User: The target is a YCII-related domain-containing protein.

Target sequence: MEFDRFSVALLVLRDDAPELDEQAAGELQDAHMAHLASMHVSGAAVAGGPLRHGTFRGLTILTVDPDEARRLAEADPAVQAGRFRVEILPWMVPGGAMSFSNTFFPRSRADVS

Starting minibinder: NKKKKGENKGKKEKKLKQRKKILAIIKATKANLEENLEYFEEKYEEDGDEETKAIVEALEEAIEILEAIIKRMEKTIEEMEEELEQ

The two are predicted to dock like this:
Amino acid sequence: MEFDRFSVALLVLRDDAPELDEQAAGELQDAHMAHLASMHVSGAAVAGGPLRHGTFRGLTILTVDPDEARRLAEADPAVQAGRFRVEILPWMVPGGAMSFSNTFFPRSRADVS
Amino acid sequence: NKKKKGENKGKKEKKLKQRKKILAIIKATKANLEENLEYFEEKYEEDGDEETKAIVEALEEAIEILEAIIKRMEKTIEEMEEELEQ
Repeated sequence: MEFDRFSVALLVLRDDAPELDEQAAGELQDAHMAHLASMHVSGAAVAGGPLRHGTFRGLTILTVDPDEARRLAEADPAVQAGRFRVEILPWMVPGGAMSFSNTFFPRSRADVS
Repeated sequence: NKKKKGENKGKKEKKLKQRKKILAIIKATKANLEENLEYFEEKYEEDGDEETKAIVEALEEAIEILEAIIKRMEKTIEEMEEELEQ
């Protein structure tokens, strides 16, 4: 049996996340979304979205190995700003058990309002 | 109230420093996307693949979004600096 291999990037809200006013938080959110969309368009990310959890705030499924996934996820402006830290989880599923639609990631808050 | 005025100025200075830090981070994000764009532009010149062209166009659009964010942040920072000088 063959397996498909992914890396799961989990965004974890930091205890020391900076307090931002509404405008700065929105600008950071837009840049964060642009970063996620760029990973999707280049083929590195195949799915993702927000999590409805107190501390775990985002999940992205990537097609690259865990080291490359960490590099890409840590380049996220929301991680760089100290809002999130990243957990990378190697993930295997039976070959062909999953498929991902060709739906673009939203690029900014304007894409989902 | 001298103590309250000093606290308000200190809060504004902290907000300004925070925005400058975030601006530098977002500029780095744009630079990363520009590296990706350059890679896919070269790939498109080599393969002529319409899927590669679509990637190039999507990256150009994401970069435009970041450029608009950067422009707004630079304007906001300039305004905050002017308020602190007054």

Advisor: All structures and outcomes here are computed predictions, not laboratory measurements.

User: The binder's R19, in helix 1, forms salt bridges with the target's D21 and E27. Should I prioritize R to K at position 19?

Advisor: Yes, predicted binding rises over the starting design, making this the best design so far. K19 keeps the bridge to D21 and hydrogen bonds to the target's Q23. E27 now pairs with the binder's R72 and meets its I26, while the binder's I69 reaches the target's A31. The shorter lysine may let these polar partners sort themselves more favorably.

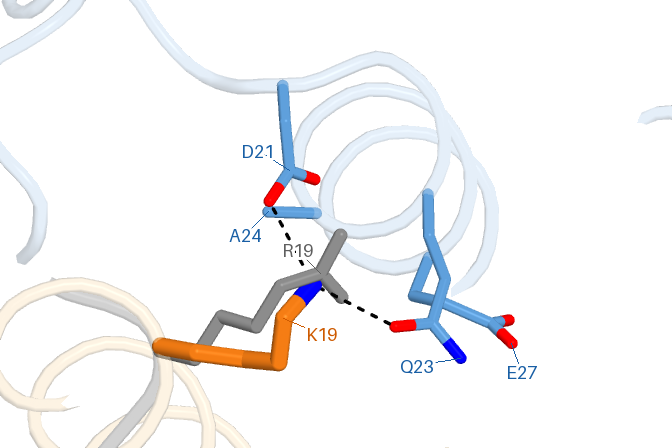
R to K at position 19, with the old side chain gray, the new one orange, and target residues D21, Q23, A24 and E27 blue. Throughout, dashed lines are the polar contacts of just the one model drawn; the description keeps to bonds found in a majority of the models.

User: F40, in the same helix, rests against the target's S42. Should the mutant with F to Y at position 40 bind worse than the best design so far?

Advisor: Yes, it is predicted to bind worse, so F40 stays. Tyrosine still lies against S42, but its hydroxyl gains no hydrogen bond to the target. The contacts do not explain the drop.

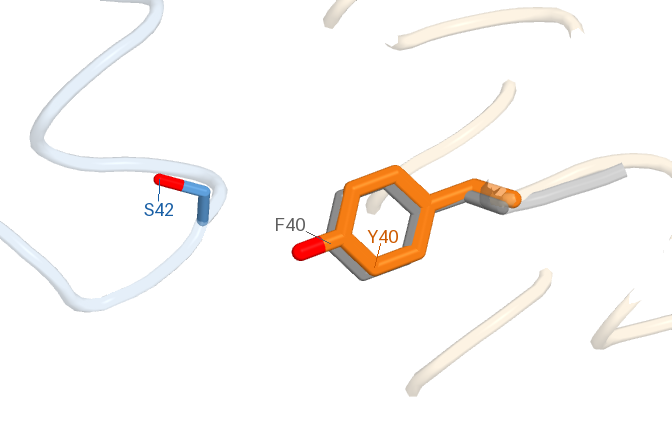
F to Y at position 40, beside target residue S42.

User: The binder's I22 packs against the target's L20. Is I to V at position 22 expected to increase affinity?

Advisor: No, a large decrease is expected, and I22 is kept. The mutant cannot be placed reliably on the target, so its contacts are unknown. Valine is one carbon smaller, which suggests that this hydrophobic contact needs isoleucine's full reach.

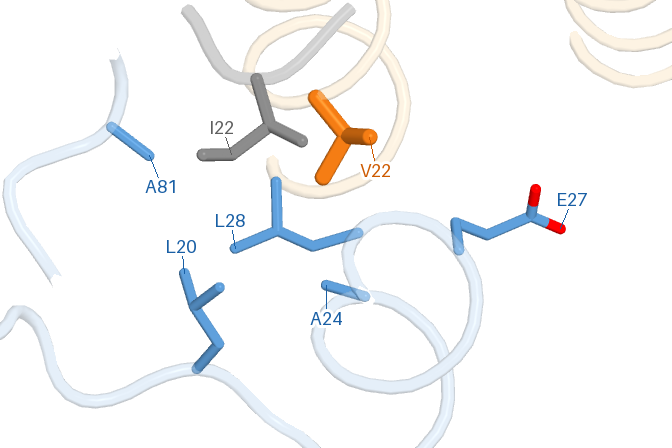
I to V at position 22, with target residues L20, A24, E27, L28 and A81.

User: The binder's L33 sits against the target's S38. Is L to T at position 33 worth prioritizing?

Advisor: Not particularly; predicted binding is about the same, and L33 stays. Threonine only grazes S38, while the binder's R72 gains a backbone hydrogen bond with the target's Q23. Either the leucine contact contributes little or the new bond offsets its loss.

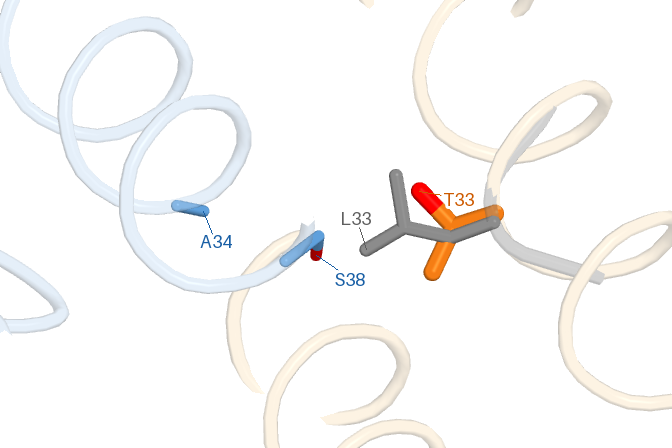
L to T at position 33, near target residues A34 and S38.

User: In the binder's helix 2, M73 lies against the target's E27. Should M to Y at position 73 weaken binding?

Advisor: Yes, predicted binding is far worse, so the replacement is dropped. Y73 both packs against E27 and hydrogen bonds to it, but the binder's K19 loses its bond to the target's Q23, and the binder's I26 leaves the target's E27 and A31. The bulky ring may make its contacts at the expense of helix 1.

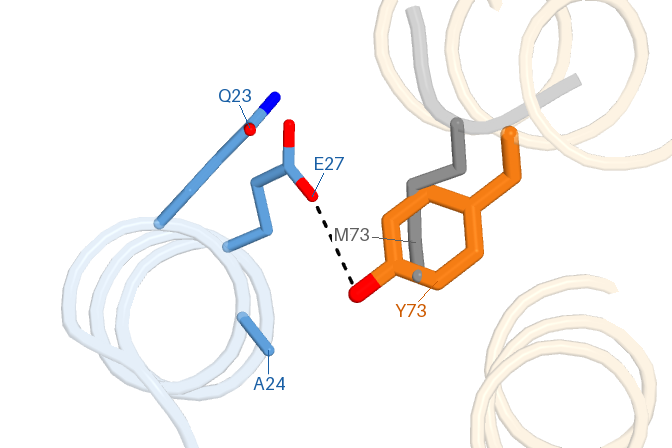
M to Y at position 73, with target residues Q23, A24 and E27.

User: The binder's I69 touches the target's E27, D30 and A31. Is I to S at position 69 expected to raise affinity?

Advisor: Yes, an increase is expected, and S69 joins K19 in the best design so far. Serine trades that packing for a hydrogen bond to E27. Elsewhere, the binder's N36 bonds to the target's S38, and its R72 and M73 engage the target's Q23, though its I65 leaves the target's R107. A small hydroxyl-bearing side chain probably suits this acidic patch better than a branched hydrocarbon.

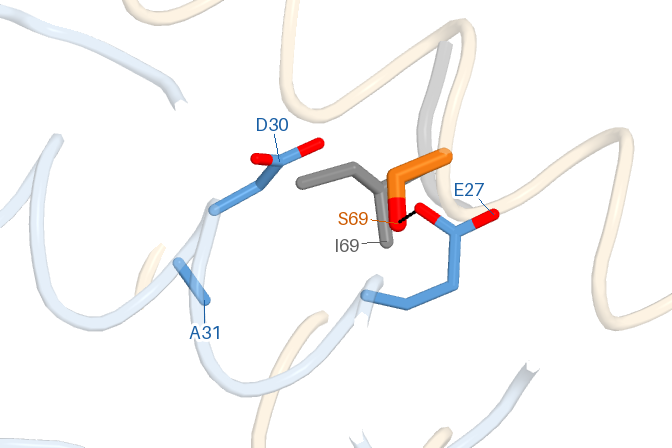
I to S at position 69, with target residues E27, D30 and A31.

User: The binder's I26 contacts the target's E27 and A31, and its A62 just brushes the target's A34. Should I prioritize I to W at position 26 together with A to Q at position 62?

Advisor: No, predicted binding falls sharply, and neither is kept. No trustworthy bound arrangement emerges. Tryptophan may be too large to fit against the target helix, but the effects of the two replacements cannot be separated.

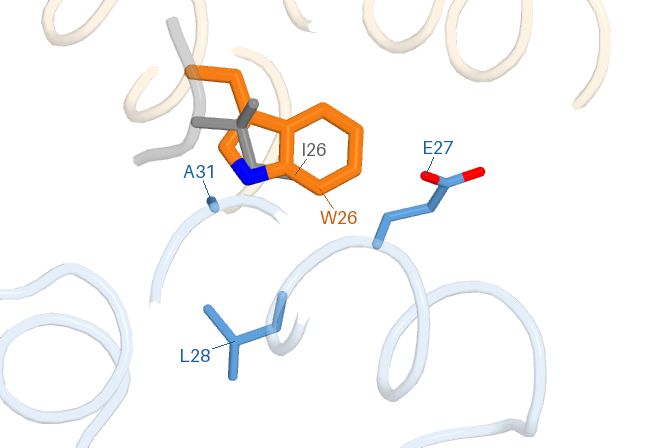
I to W at position 26, with the mutant overlaid on the earlier design's pose beside target residues E27, L28 and A31.

User: The binder's N36 hydrogen bonds to the target's S38. Should N to Q at position 36 make binding worse?

Advisor: No, it is predicted to be about the same, and N36 remains. The longer amide bonds to the backbone of S38 instead. The binder's L59 loses S38 and its M73 loses the target's Q23, apparently at little cost.

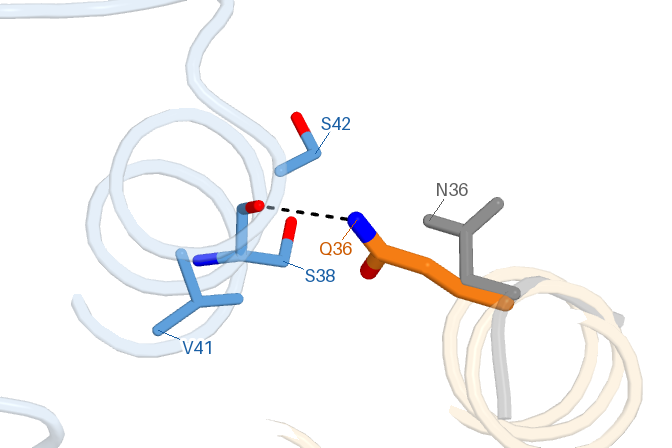
N to Q at position 36, with target residues S38, V41 and S42.

User: The binder's F40 still rests on the target's S42. With S69 now present, is F to Y at position 40 expected to increase affinity?

Advisor: No, little change is expected, so F40 stays. Y40 keeps the S42 contact, while the binder's N36 loses its bond to the target's S38. The earlier penalty does not recur, so it may depend on the surrounding sequence, but the hydroxyl helps in neither setting.

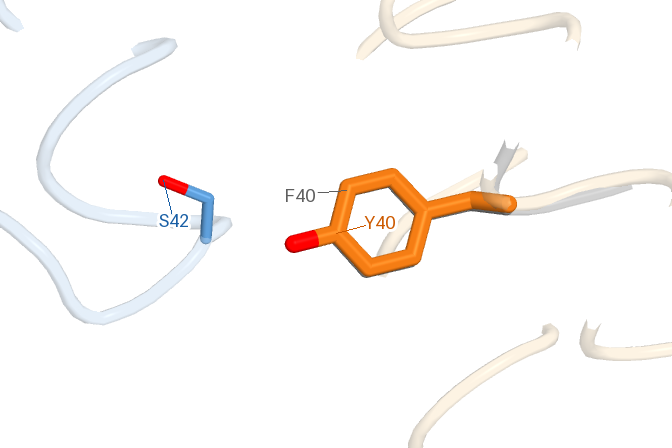
F to Y at position 40, next to target residue S42.

User: The binder's M73 now touches the target's Q23 and E27. Should M to F at position 73 be a priority?

Advisor: No, modelled binding falls, and methionine stays. F73 keeps both contacts and adds the target's A24, but the binder's R72 loses its backbone hydrogen bond with Q23. As with tyrosine, a rigid ring seems to disturb neighboring interactions.

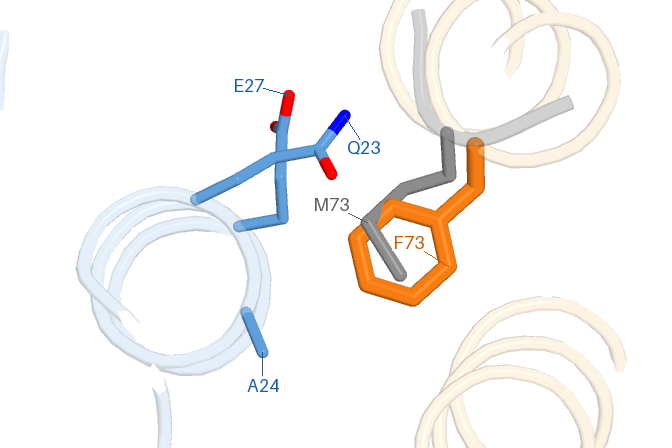
M to F at position 73, with target residues Q23, A24 and E27.

User: At that same site against the target's Q23 and E27, should M to L at position 73 weaken binding?

Advisor: No, it is predicted to roughly match the best design so far, which keeps M73. Leucine preserves both contacts, and the binder's I65 regains the target's R107. This position appears to accommodate aliphatic side chains more easily than aromatic ones.

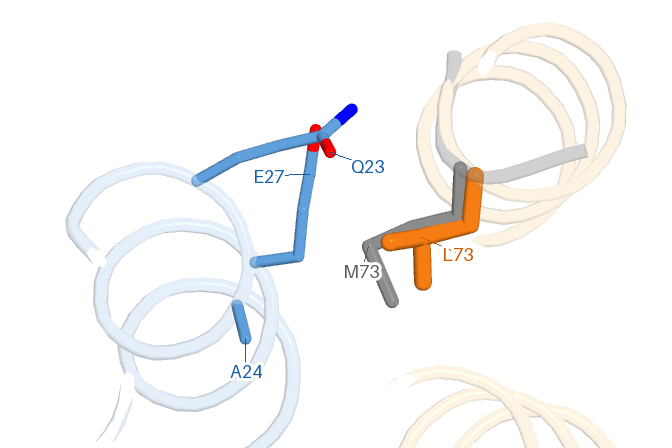
M to L at position 73, with target residues Q23, A24 and E27.

User: The binder's L59 packs against the target's S38 and V41, while its A62 hardly reaches the target's A34. Is L to I at position 59 with A to E at position 62 expected to increase affinity?

Advisor: No real change is expected, and neither is carried forward. I59 retains only V41, while E62 lies against the target's A37, S38 and R107 without forming a salt bridge. The added packing may be offset by the lost contact or the cost of partly burying a charge.

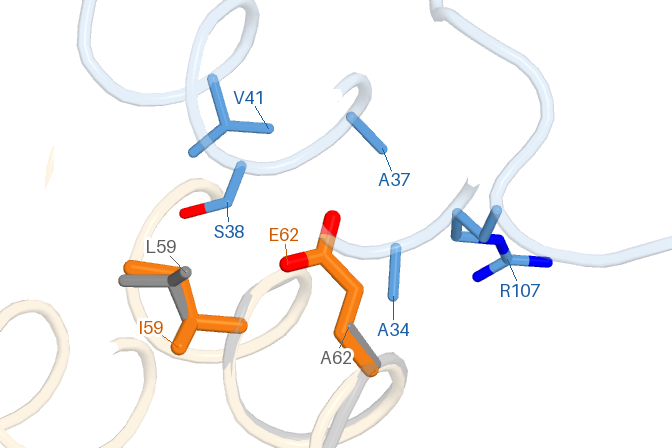
L to I at position 59 and A to E at position 62, with target residues A34, A37, S38, V41 and R107.

User: The binder's S69 hydrogen bonds to the target's E27. Should I prioritize S to H at position 69?

Advisor: No, predicted binding drops steeply, so serine stays. Histidine presses against the target's E27 and D30 and moves the hydrogen bond to D30. The binder's I26, L66 and R72 lose their respective contacts with the target's A31, A34 and Q23. The ring probably wedges the surfaces apart, suggesting that polarity without small size is not enough here.

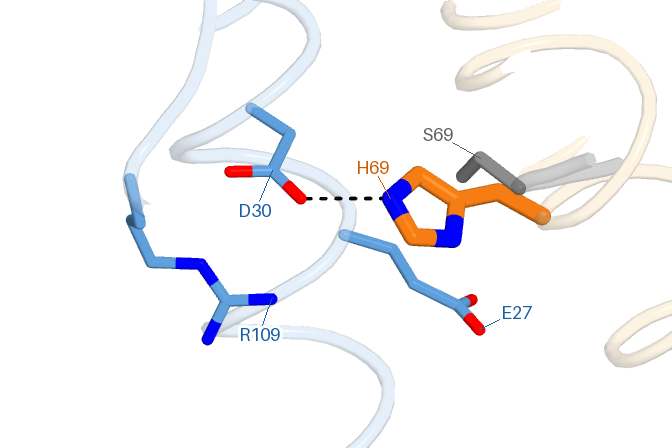
S to H at position 69, with target residues E27, D30 and R109.

User: The binder's I55 touches the target's V41, and its A62 still only skims the target's A34. Should the mutant with I to K at position 55 and A to L at position 62 bind worse?

Advisor: No, it is predicted to bind better, and both replacements enter the best design so far. K55 still meets V41, and L62 nestles among the target's A34, A37, S38 and R107. The binder's I65 regains R107, its M73 shifts from the target's Q23 to A24, and its N36 loses the bond to S38. Leucine plausibly fills space that alanine leaves empty, though neither replacement is tested alone.

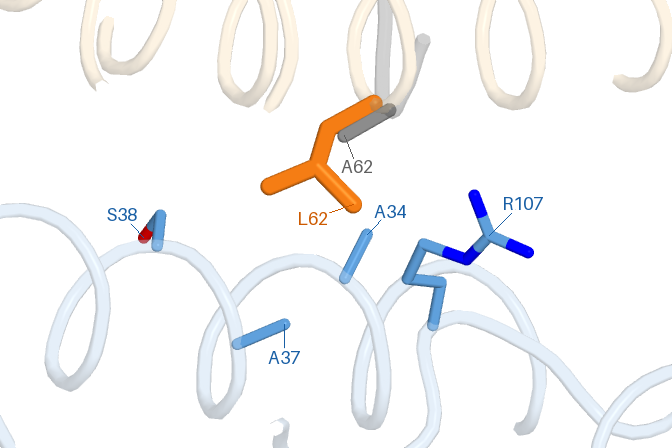
A to L at position 62, with target residues A34, A37, S38 and R107.

User: The binder's T29 leans on the target's P77. Is T to S at position 29 expected to improve affinity?

Advisor: No, it is expected to stay about level, and T29 remains. Lacking the methyl group, serine scarcely reaches P77. The binder's L33 and L59 lose the target's S38, while its S69 gains packing against the target's E27. That methyl seems dispensable.

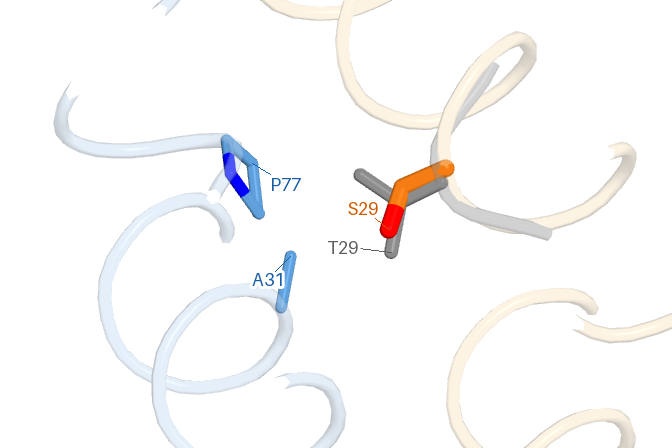
T to S at position 29, with target residues A31 and P77.

User: The binder's K55 lies against the target's V41. Is there reason to prioritize K to E at position 55?

Advisor: No particular reason; computed binding is essentially unchanged, so K55 stays. Glutamate makes the same V41 contact. Since reversing the charge matters so little, the contact probably relies on the side chain's carbon stem.

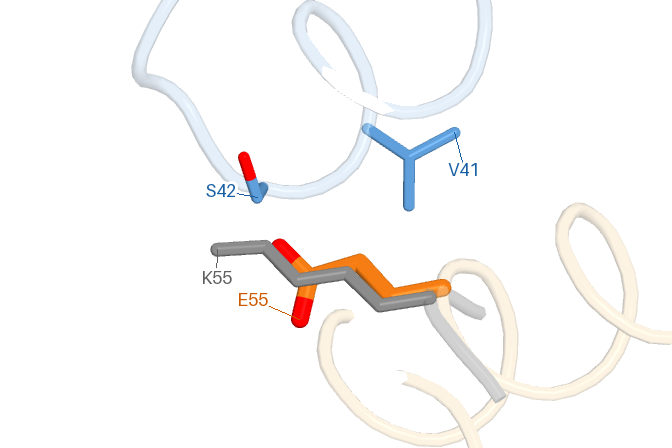
K to E at position 55, with target residues V41 and S42.

User: The binder's I26 meets the target's E27 and A31, and its F40 meets the target's S42. Should I to L at position 26 plus F to W at position 40 weaken binding?

Advisor: No, predicted binding is about the same, and neither is adopted. L26 keeps only E27, and W40 stays on S42. The binder's Q18 and K55 gain hydrogen bonds to the target backbone at E19 and V41, while its T29, L33 and L66 lose their hold on the target's P77, S38 and A34. These gains and losses may cancel.

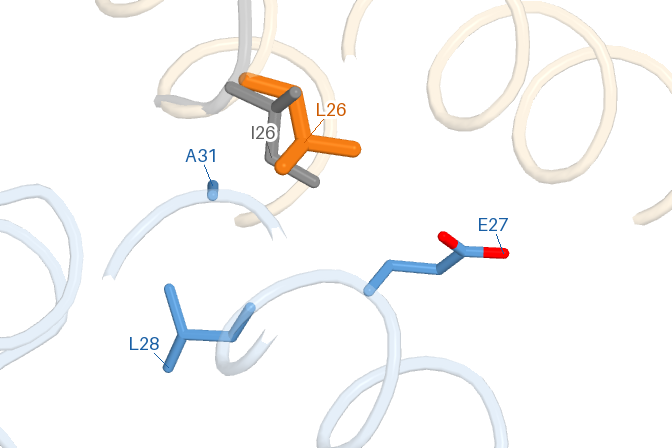
I to L at position 26, with target residues E27, L28 and A31.

User: The binder's L66 covers the target's A31 and A34. Is L to M at position 66 expected to increase affinity?

Advisor: No, similar affinity is expected, and L66 stays. Methionine keeps both alanines and reaches the target's D30. The binder's E61 and M73 gain packing with the target's R107 and Q23, but its I26, T29 and L33 lose the target's A31, P77 and S38. Closer contact along helix 2 seems to be balanced by looser contact along helix 1.

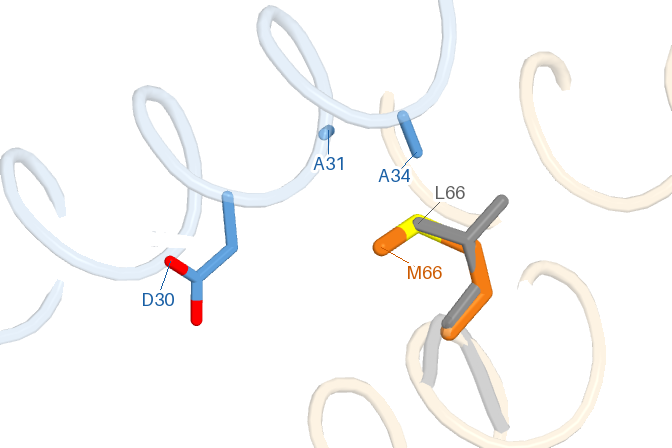
L to M at position 66, with target residues D30, A31 and A34.

User: Which design is best overall?

Advisor: The one combining R to K at position 19, I to K at position 55, A to L at position 62 and I to S at position 69. It is predicted to bind far better than the starting design, and its interface is modelled with confidence.

Final sequence: NKKKKGENKGKKEKKLKQKKKILAIIKATKANLEENLEYFEEKYEEDGDEETKAKVEALEELIEILEASIKRMEKTIEEMEEELEQ

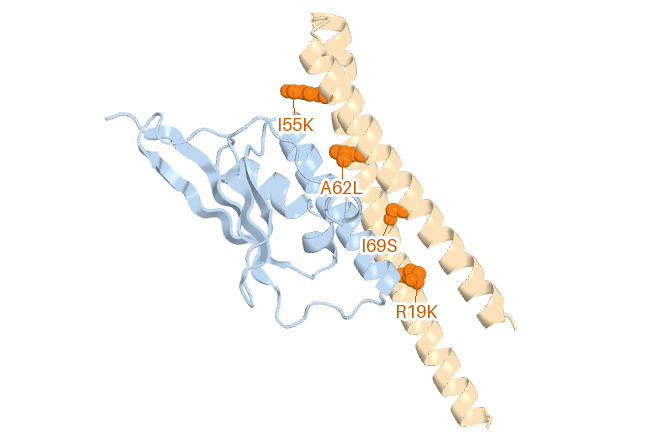
The whole final complex, with the target pale blue, the binder pale orange and the side chains that differ from the start as orange spheres.

User: What does this target want from a binder?

Advisor: The predictions favor two helices that combine fitted hydrophobic packing with polar partners for the target's D21, Q23 and E27. On binder helix 1, that means lysine at 19 for D21 and Q23, isoleucine at 22 against the target's L20, and an aliphatic residue at 26. The binder's I25 also covers the target's P77, Q80 and A81, though no mutant tests it.

On helix 2, they favor a small hydrogen bonding residue at 69, with R72 alongside to pair with the target's E27, and methionine or leucine at 66 and 73. Leucine at 62, favored together with lysine at 55, occupies the space between the target's A34, A37, S38 and R107. Binder positions 29, 33 and 36 tolerate the replacements tried, and 55 accepts either charge.

The predictions argue against shortening 22 to valine, placing rings at 69 or 73, and combining tryptophan at 26 with glutamine at 62, while tyrosine at 40 is neutral at best. Near the target's E27 especially, they favor side chains compact enough to leave neighboring contacts intact.